# Reshaping a nanobody against a RimJ/RimL acetyltransferase

One aspartate stands out on this target, a RimJ/RimL family protein N-acetyltransferase from Bacteroidota. It sits in an acidic loop, next to a surface of strands and helices that the starting nanobody covers with its long CDR3.

The target sequence: MKLIPISNSLEENSSFLEAQDCPPIIDAMMDYYQKIGYNFPWVGYFAVDENKNPVGTGGFKGVPNNGKIEIAYHTFGMHEGKGIGTAICNELVSIAQNSDPSVLITARTLPVESSSCSILRKNGFTNLGVVIDPEDGEVFEWVIEKPIQP

The starting nanobody: QVQLVESGGGLVQPGGSLRLSCAASGSDIGKKASGWYRQAPGKQRELVAHITRDGFLVYADSVKGRFTISRDNAKNTVYLQMNSLKPEDTAVYYCNERDFDGAFSSFYWGRALTSWGQGTQVTVSS

Backbone model:
Amino acid sequence: MKLIPISNSLEENSSFLEAQDCPPIIDAMMDYYQKIGYNFPWVGYFAVDENKNPVGTGGFKGVPNNGKIEIAYHTFGMHEGKGIGTAICNELVSIAQNSDPSVLITARTLPVESSSCSILRKNGFTNLGVVIDPEDGEVFEWVIEKPIQP
Amino acid sequence: QVQLVESGGGLVQPGGSLRLSCAASGSDIGKKASGWYRQAPGKQRELVAHITRDGFLVYADSVKGRFTISRDNAKNTVYLQMNSLKPEDTAVYYCNERDFDGAFSSFYWGRALTSWGQGTQVTVSS
């Protein structure tokens, strides 16, 4: 499984136009890039399998701000239950750490135990409790836990 | 194309009950996350209740114990049972449907994966 950047050029995204789940995401991401710019690696991505079939999406909410960067990810419906969400989350964490080792990586989930919570725990995130999200109301805030140094 | 149609709103006395329905077409609600939101005049839209794709339920504190979200996959319909209604519950109620379970509807591509109904008015007054 690899993450492929969603480009700010429709031509470069053309290989995804035939997959049912991808065109609405491309349209949304290209509109977003027009508003805030294309700031690689802090962009949207498609997750593809070994045959280059899209299996999900993930990315960053803007660029690092106040020492933090929020991630989100989604496994496309027919590919659920195969560890893809965990793999996408892991790759986004790796991208962020390699690009800016000082940034705290955050994520948000609905404030209930769910598969989303399990994915974040598997990737080393710690639940910080409830915060208010402008769009989703009460949510859990998660942050990646720093390694413990003996 | 997904279409969501809310119904069941109306005028009700304090302490009364209403059941809102959100009928979906063009999607299978059993494979989606669904939610009810409300917006009172001059206020921002707020989450009332949500059901994840894997069936977990989320409620706003202000409605816990009074409201119940449910879905009927055979009718492709999501419900909001509202009991013990208060004047503070007066609002336009909207349903939505999402292809994802995360709390990232404010992300641009999260919005591309969300469909909204047109809304139904609920008024709680004597």
């Amino acid at each position: 499984m690899k993450l492929i950047p969603i480009s700010n050029s429709l031509e470069e995204n053309s290989s995804f136009l035939e997959a049912q789940d991808c065109p609405p995401i491309i349209d949304a991401m290209m509109d977003y890039y027009q508003k805030i710019g294309y700031n690689f690696p802090w962009v949207g991505y498609f997750a593809v399998d070994e045959n280059k079939n899209p299996v999900g999406t993930g990315g960053f909410k803007g660029v690092p701000n106040n020492g933090k960067i929020e991630i989100a990810y989604h496994t496309f419906g027919m590919h659920e239950g195969k560890g893809i969400g965990t793999a996408i989350c892991n790759e986004l964490v790796s991208i962020a750490q390699n690009s800016d080792p000082s940034v705290l990586i955050t994520a948000r989930t609905l404030p209930v135990e769910s598969s989303s919570c399990s994915i974040l725990r598997k990737n080393g995130f710690t639940n910080l409790g409830v915060v208010i999200d402008p769009e989703d109301g009460e949510v859990f805030e998660w942050v990646i836990e720093k390694p413990i140094q003996p | 194309q997904v279409q969501l149609v809310e119904s069941g709103g109306g005028l009700v006395q304090p302490g009364g009950s209403l059941r809102l329905s959100c009928a979906a077409s063009g999607s299978d609600i059993g494979k989606k996350a669904s939610g009810w939101y409300r917006q009172a005049p001059g206020k921002q839209r707020e989450l009332v209740a949500h059901i994840t794709r894997d069936g977990f339920l989320v409620y706003a504190d202000s409605v816990k114990g009074r409201f119940t979200i449910s879905r009927d996959n055979a009718k492709n319909t999501v419900y909001l049972q509202m009991n013990s209604l208060k004047p503070e519950d007066t609002a336009v109620y909207y349903c939505n449907e999402r292809d994802f379970d995360g709390a990232f509807s404010s992300f641009y591509w999260g919005r591309a994966l969300t469909s909204w109904g047109q809304g139904t008015q609920v008024t709680v007054s004597s």

That aspartate is Asp136, initially held by the binder's Arg98 and Ser105. Numbering runs sequentially along each chain, without an antibody numbering scheme. All structures and binding changes here are computed predictions, not experimental observations.

Every replacement is in the nanobody. Each mutant is built on and compared with the current lead, at first the starting design.

## Asp101 to Ala, Phe107 to Met and Ala112 to Glu

What do these three CDR3 replacements do? Computed binding goes down sharply, and no reliable pose emerges. Phe107 lies against the target's Phe60, Lys61 and Glu70 to Ala72, while the other two only graze the surface. Losing that ring may matter, but the replacements are not separated.

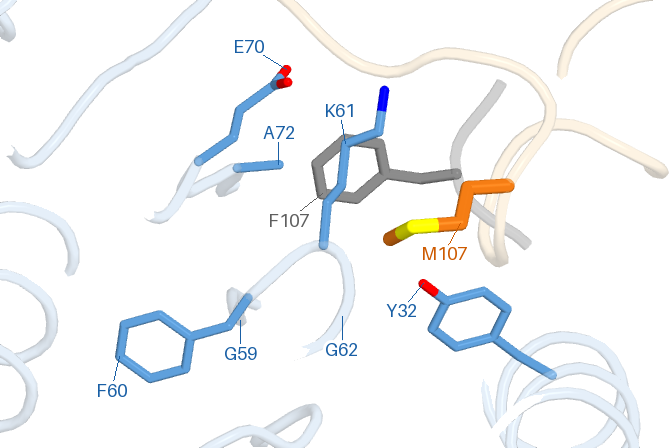
Phe107 to Met near the target's Phe60, Lys61 and Ala72, with the old side chain gray, the new one orange and target residues blue. Throughout, dashed lines are the polar contacts of just the one model drawn; the text counts only contacts that most of the models share.

## Ala103 to Lys and Ser106 to Arg

How do two positive side chains fare in CDR3? Predicted affinity is much lower, and the complex cannot be placed with confidence. Ala103 nestles against the target's Arg108, Thr109, Asp136 and Val139, and Ser106 hydrogen-bonds to its Lys61. Long cations might crowd these spots or repel the basic neighbors.

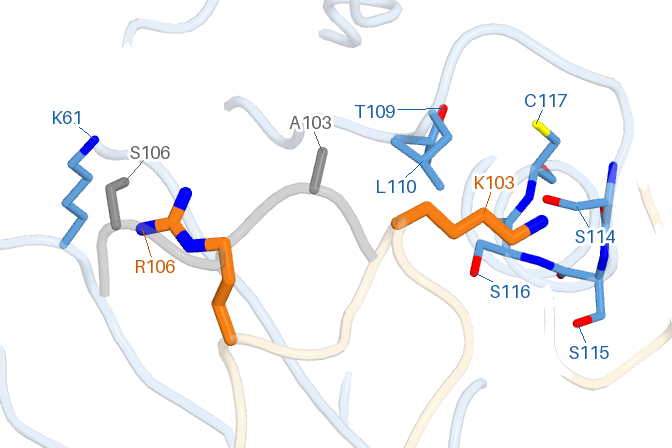
Ala103 to Lys and Ser106 to Arg, overlaid on the earlier pose near the target's Lys61 and Thr109.

## Ala103 to Pro, Ser105 to Phe and Tyr108 to Phe

What follows from a more hydrophobic CDR3? Predicted binding is essentially unchanged, so the starting design stays. Pro103 keeps alanine's partners. Phe105 retains the backbone hydrogen bond to the target's Asp136 and trades the side-chain one for packing. Phe108 loses a hydrogen bond to the target's Lys35 but reaches its Met29. Gains and losses may cancel.

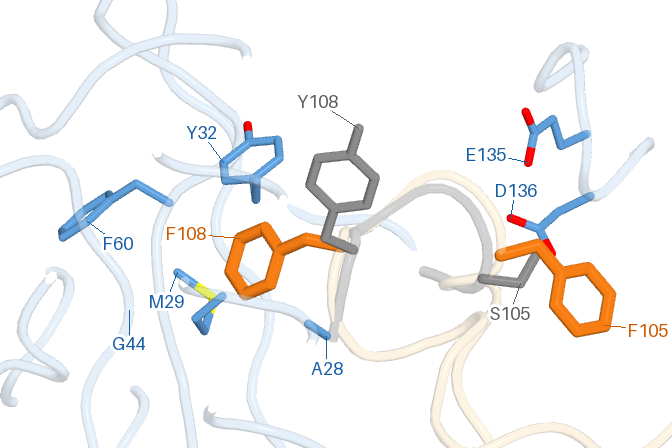
Tyr108 to Phe and Ser105 to Phe, with the target's Met29, Tyr32 and Asp136.

## Arg98 to Thr, Asp99 to Ser and Ala103 to Arg

And these three CDR3 changes? The mutant is far inferior by the score and has no dependable pose. Threonine cannot reproduce Arg98's salt bridge to the target's Asp136, and arginine is bulky for Ala103's niche. Asp99 only brushes the target's His74, though it cannot be ruled out.

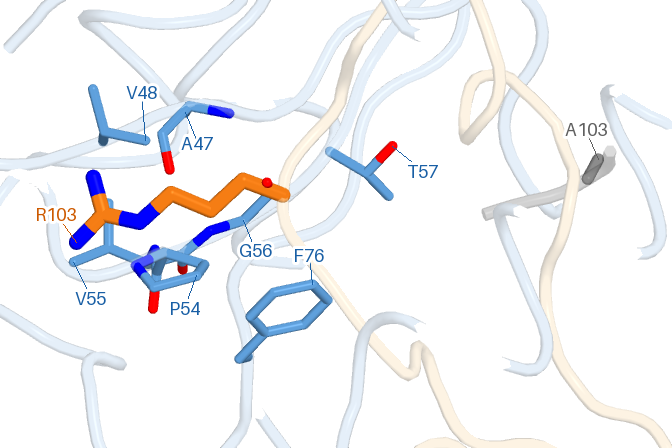
Ala103 to Arg, overlaid on the earlier pose with the target's Val55, Thr57 and Phe76.

## Asp54 to Glu, Phe56 to Gly and Tyr108 to Phe

What happens with two CDR2 replacements and one in CDR3? Predicted affinity is higher, and this mutant becomes the current lead. Glu54 only skims the target's Glu113 to Ser115, and Gly56 gives up packing on its Val112 and Ser114. Phe108 rests on the target's Met29 and Tyr32, a plausible home for a nonpolar ring. It also appeared in the neutral mutant, however, so no single replacement can take the credit.

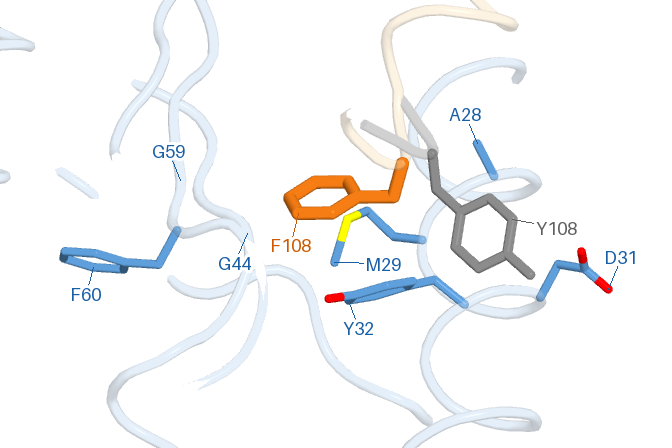
Tyr108 to Phe beside the target's Ala28, Met29 and Tyr32.

## Asp101 to Glu and Gly102 to Met

What comes of enlarging two CDR3 neighbors? Computed binding goes up, and both are carried into the current lead. The old residues scarcely reach the target's Leu110. Now Glu101 makes a backbone-to-backbone hydrogen bond with it and packs on it and Ser114, while Met102 lies on the target's Ala72 and Tyr73.

The binder's Ala103 sheds some packing, but its Thr52 gains contact with Val112. In the framework, Tyr37 and the Leu47 backbone gain hydrogen bonds to the target's Asp136 and Glu135. Together, the pair seems to seat the nanobody more fully.

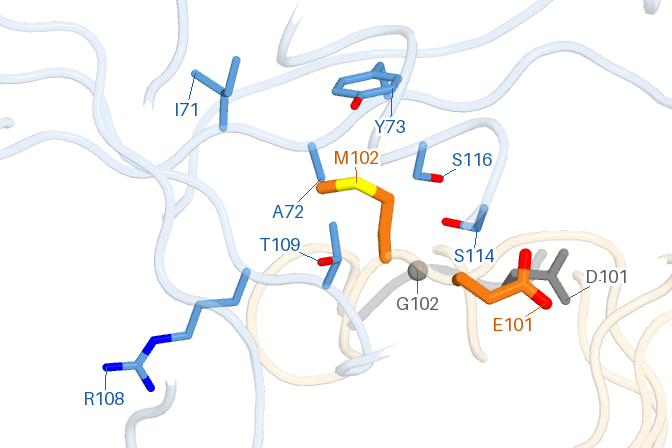
Gly102 to Met and Asp101 to Glu, with the target's Ala72, Tyr73 and Ser114.

## Phe104 to Gly

What if this CDR3 side chain is removed? Predicted binding is reduced. In the current lead, Phe104 packs on the target's Glu135 and Asp136. Glycine keeps the backbone hydrogen bond to Asp136 and adds one to Lys61, but the ring's packing goes, as does the binder's Leu47 bond to Glu135. The ring probably helps brace the acidic loop.

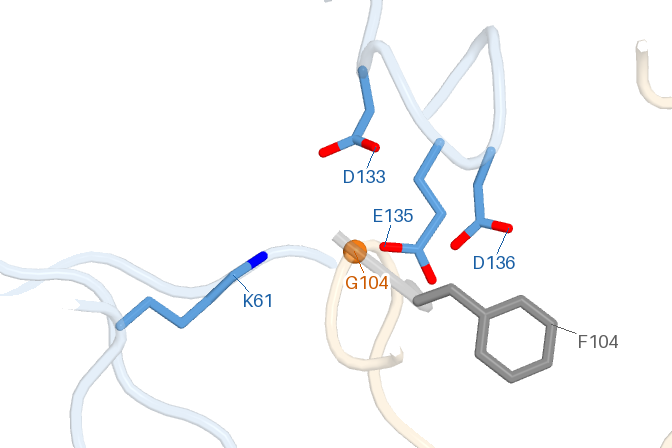
Phe104 to Gly near the target's Lys61, Glu135 and Asp136.

## Arg53 to Ser, Ser105 to Ile and Phe108 to Gln

How does this mix of CDR2 and CDR3 changes perform? It is expected to reduce affinity greatly. Position 53 loses its salt bridge to the target's Glu80. Ile105 abandons serine's hydrogen bonds to the target's Lys61 and Asp133 for contact with Asp136. Gln108 keeps Tyr32 but loses Met29 and Lys61. Any of these could contribute.

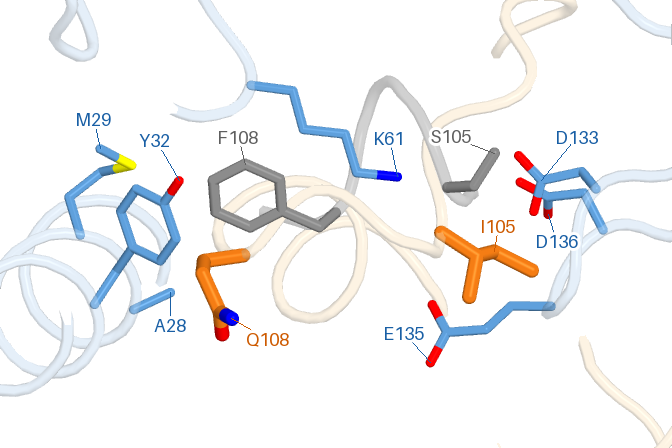
Phe108 to Gln and Ser105 to Ile, with the target's Met29, Tyr32, Lys61 and Asp133.

## Asp99 to Leu

What does swapping this CDR3 acid for a hydrophobe do? Computed binding drops steeply. Leucine removes a like-charge pairing with the target's Glu80, keeps packing on its His74 and adds a backbone hydrogen bond there, so local contacts don't explain the result. Farther away, the binder's Leu47 and Lys64 lose their links to Glu135 and Glu138. Perhaps aspartate supports the shape of CDR3.

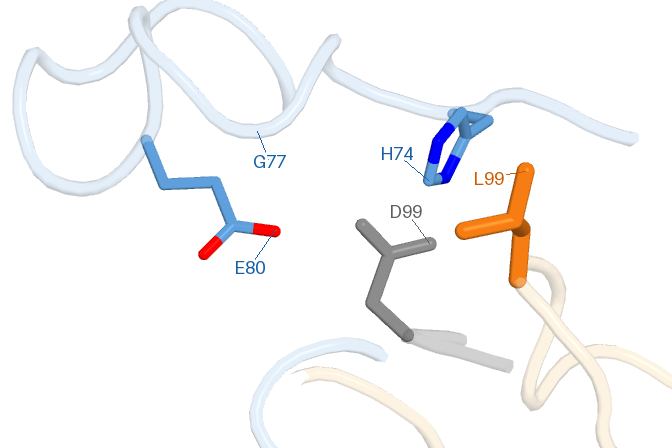
Asp99 to Leu beside the target's His74 and Glu80.

## Asp99 to Asn, Met102 to Asp and Ala103 to Tyr

Where do these three CDR3 replacements lead? Predicted affinity is far lower, and the pose shifts. Asn99 hardly meets the target's His74. Asp102 leaves Ala72 and Tyr73 for a hydrogen bond to the target's Ser116. Tyr103 moves its backbone pairing from the target's Arg108 to Leu110, and the binder's Glu101 loses its own bond there, suggesting a loop out of register.

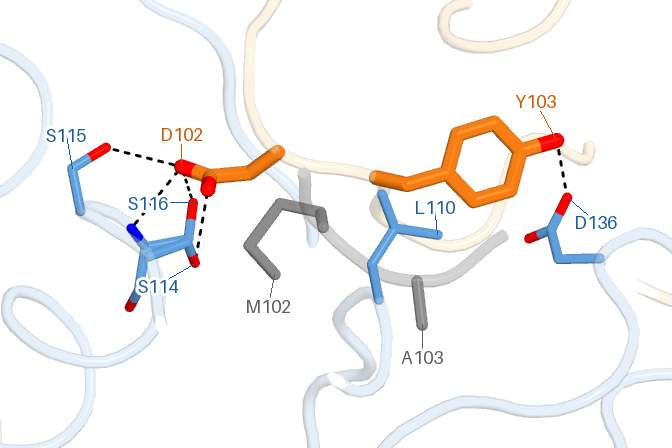
Met102 to Asp and Ala103 to Tyr near the target's Leu110 and Ser116, with the old binder overlaid on the new pose.

## Glu101 to Tyr

How does an aromatic ring do at this CDR3 position? Predicted binding is greatly reduced, with no trustworthy pose. Glu101 fits against the target's Leu110 and Ser114. Tyrosine could in principle make the same backbone bond, so its bulk or the lost charge is the likelier cause.

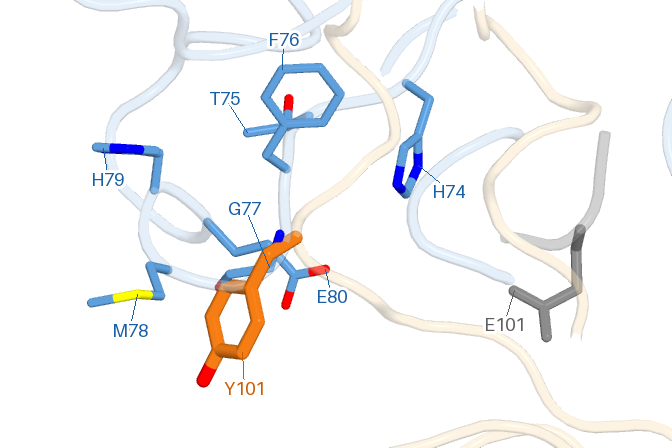
Glu101 to Tyr, overlaid on the earlier pose with the target's His74, Phe76 and Glu80.

## Arg98 to Asp and Ser105 to Asn

What about a charge reversal alongside a polar swap in CDR3? Computed binding falls a long way, and the pose is uncertain. In the current lead, Arg98 packs on the target's Leu110, and Ser105 hydrogen-bonds to its Lys61 and Asp133. Another acid near the acidic loop may be unwelcome, though asparagine could also upset serine's bonds.

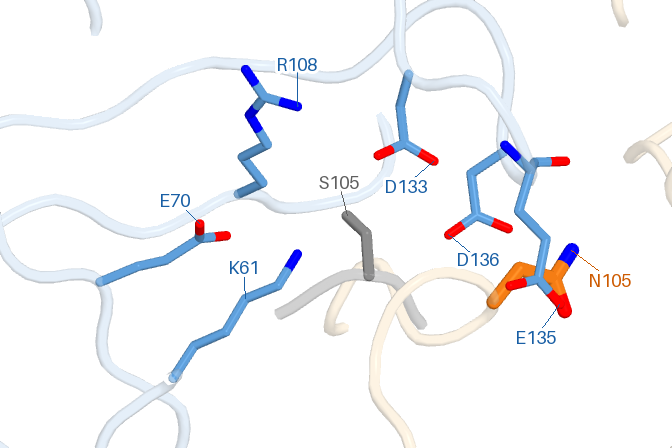
Ser105 to Asn, overlaid on the earlier pose near the target's Lys61 and Asp133.

## Ser105 to Tyr and Ser106 to Gln

What happens when both CDR3 serines grow? The result is much inferior by the score. Ser105's bonds disappear, as do Ser106's hydrogen bonds to the target's Glu70 and the backbone of its Arg108. Both new residues contact the target's Glu135 instead. Small hydroxyl groups appear to suit this polar network, although position 105 tolerated a ring in the starting background.

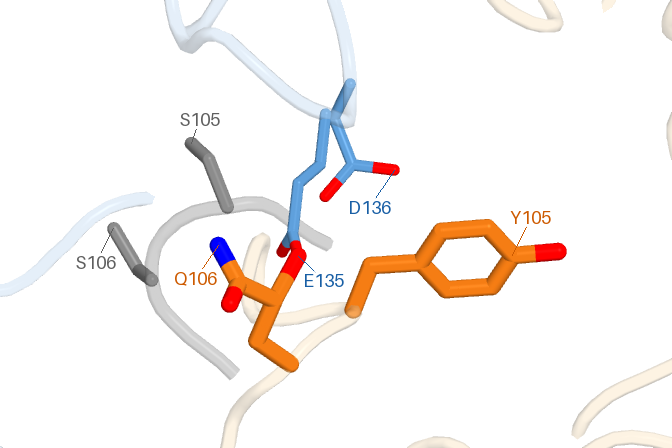
Ser106 to Gln and Ser105 to Tyr by the target's Glu135 and Asp136, with the old binder overlaid on the new pose.

## Arg53 to Met and Arg98 to Asn

What is the effect of neutralizing these CDR2 and CDR3 arginines? Predicted affinity is much lower. Neither new residue keeps a steady contact, so the salt bridge to the target's Glu80 and the packing on its Leu110 both vanish. The binder's Tyr37 and Leu47 also release the acidic loop. Either arginine, or both, could account for the decline.

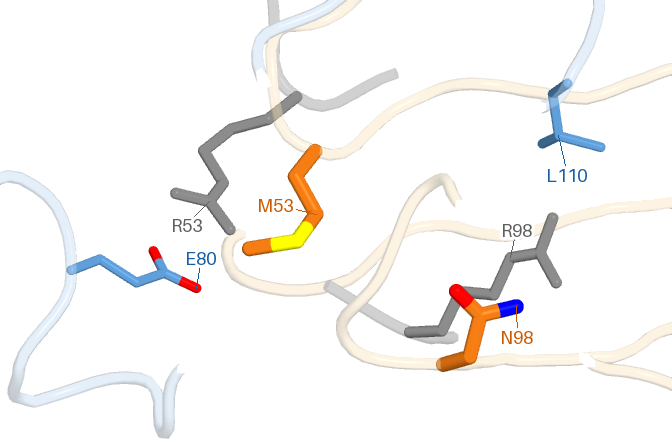
Arg98 to Asn and Arg53 to Met, with the target's Leu110 and Glu80.

## Arg53 to Lys

Does the choice of cation matter in CDR2? This replacement is expected to enhance affinity, and it joins the current lead. Lysine makes the same salt bridge to the target's Glu80 as arginine, so the contacts leave the gain unexplained.

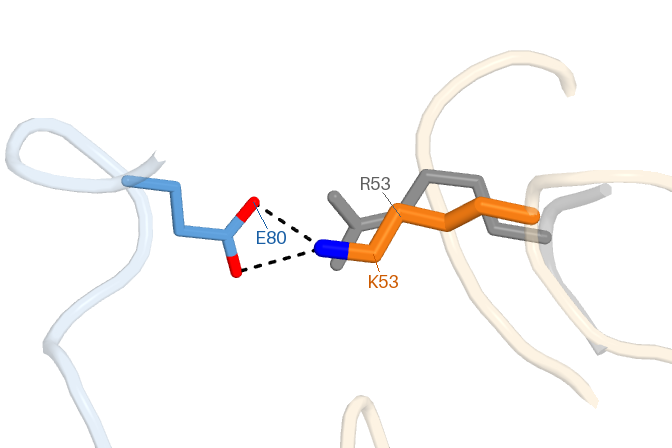
Arg53 to Lys facing the target's Glu80.

## Val58 to Asn

How does a polar side chain fare at this CDR2 position? Computed binding goes down substantially. Asparagine still lies on the target's Pro111 and Val112, but these nonpolar side chains offer its amide no hydrogen bonds, which probably makes it a poorer match than valine. The binder's Leu47 also loses its bond to Glu135.

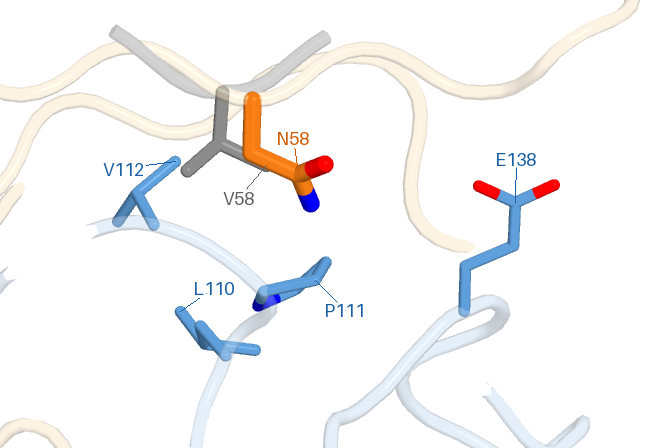
Val58 to Asn against the target's Pro111 and Val112.

## Asp99 to Ser, Ser106 to Lys and Phe107 to Lys

What does a more positive CDR3 do? Predicted binding is sharply reduced. Ser99 escapes the target's Glu80 but barely reaches its His74. Lys106 exchanges serine's bonds for a backbone bond to the target's Glu135, and Lys107 loses the ring's packing on its Thr57, Ala72 and His74. Several framework contacts go too. Added charge seems a poor substitute for fit.

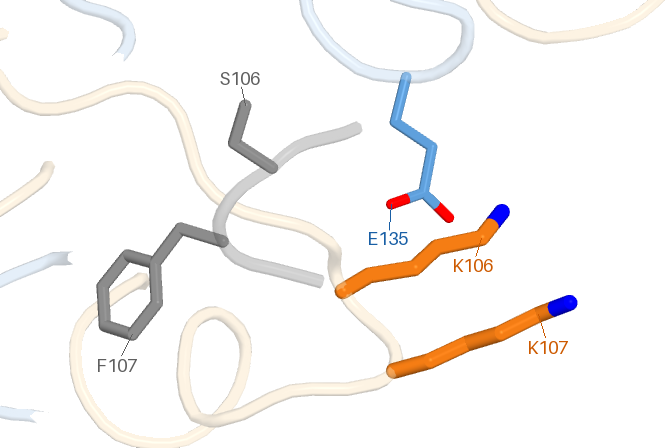
Ser106 to Lys and Phe107 to Lys near the target's Glu135, with the old binder overlaid on the new pose.

## The resulting nanobody

The best design overall is the Arg53 to Lys mutant, which also carries Glu54, Gly56, Glu101, Met102 and Phe108. Its predicted affinity is far higher than at the start, and its interface is modelled with confidence.

Its sequence: QVQLVESGGGLVQPGGSLRLSCAASGSDIGKKASGWYRQAPGKQRELVAHITKEGGLVYADSVKGRFTISRDNAKNTVYLQMNSLKPEDTAVYYCNERDFEMAFSSFFWGRALTSWGQGTQVTVSS

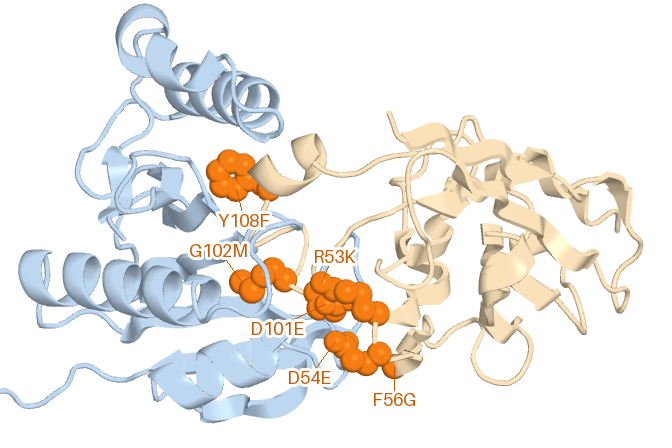
The final complex, with the target pale blue, the binder pale orange and side chains that differ from the start as orange spheres.

## What this target wants from a binder

The predictions favor hydrophobic CDR3 side chains over the target's strands and helices. The binder's Met102, Phe107, Phe108 and Trp109 cover the patch around the target's Met29, Tyr32, Thr57 and Ala72.

Along the target's Arg108 to Val112, they favor backbone pairing from Glu101 and a compact residue at 103, with nonpolar Val58 alongside. At the acidic loop they favor a ring at 104, supported by framework Tyr37 and Leu47 and by salt bridges from Arg98 to the target's Asp136 and from Arg45 and Arg111 to its Glu135. Serines at 105 and 106 suit the polar network nearby, and the target's Glu80 prefers a cation at 53, with lysine ahead of arginine.

Single replacements argue against glycine at 104, tyrosine at 101, asparagine at 58 and leucine at 99, even though Asp99 faces a like charge. With less certainty, because they came in combinations, the predictions also disfavor large residues at 103 and 106 and the loss of Arg98 or Phe107.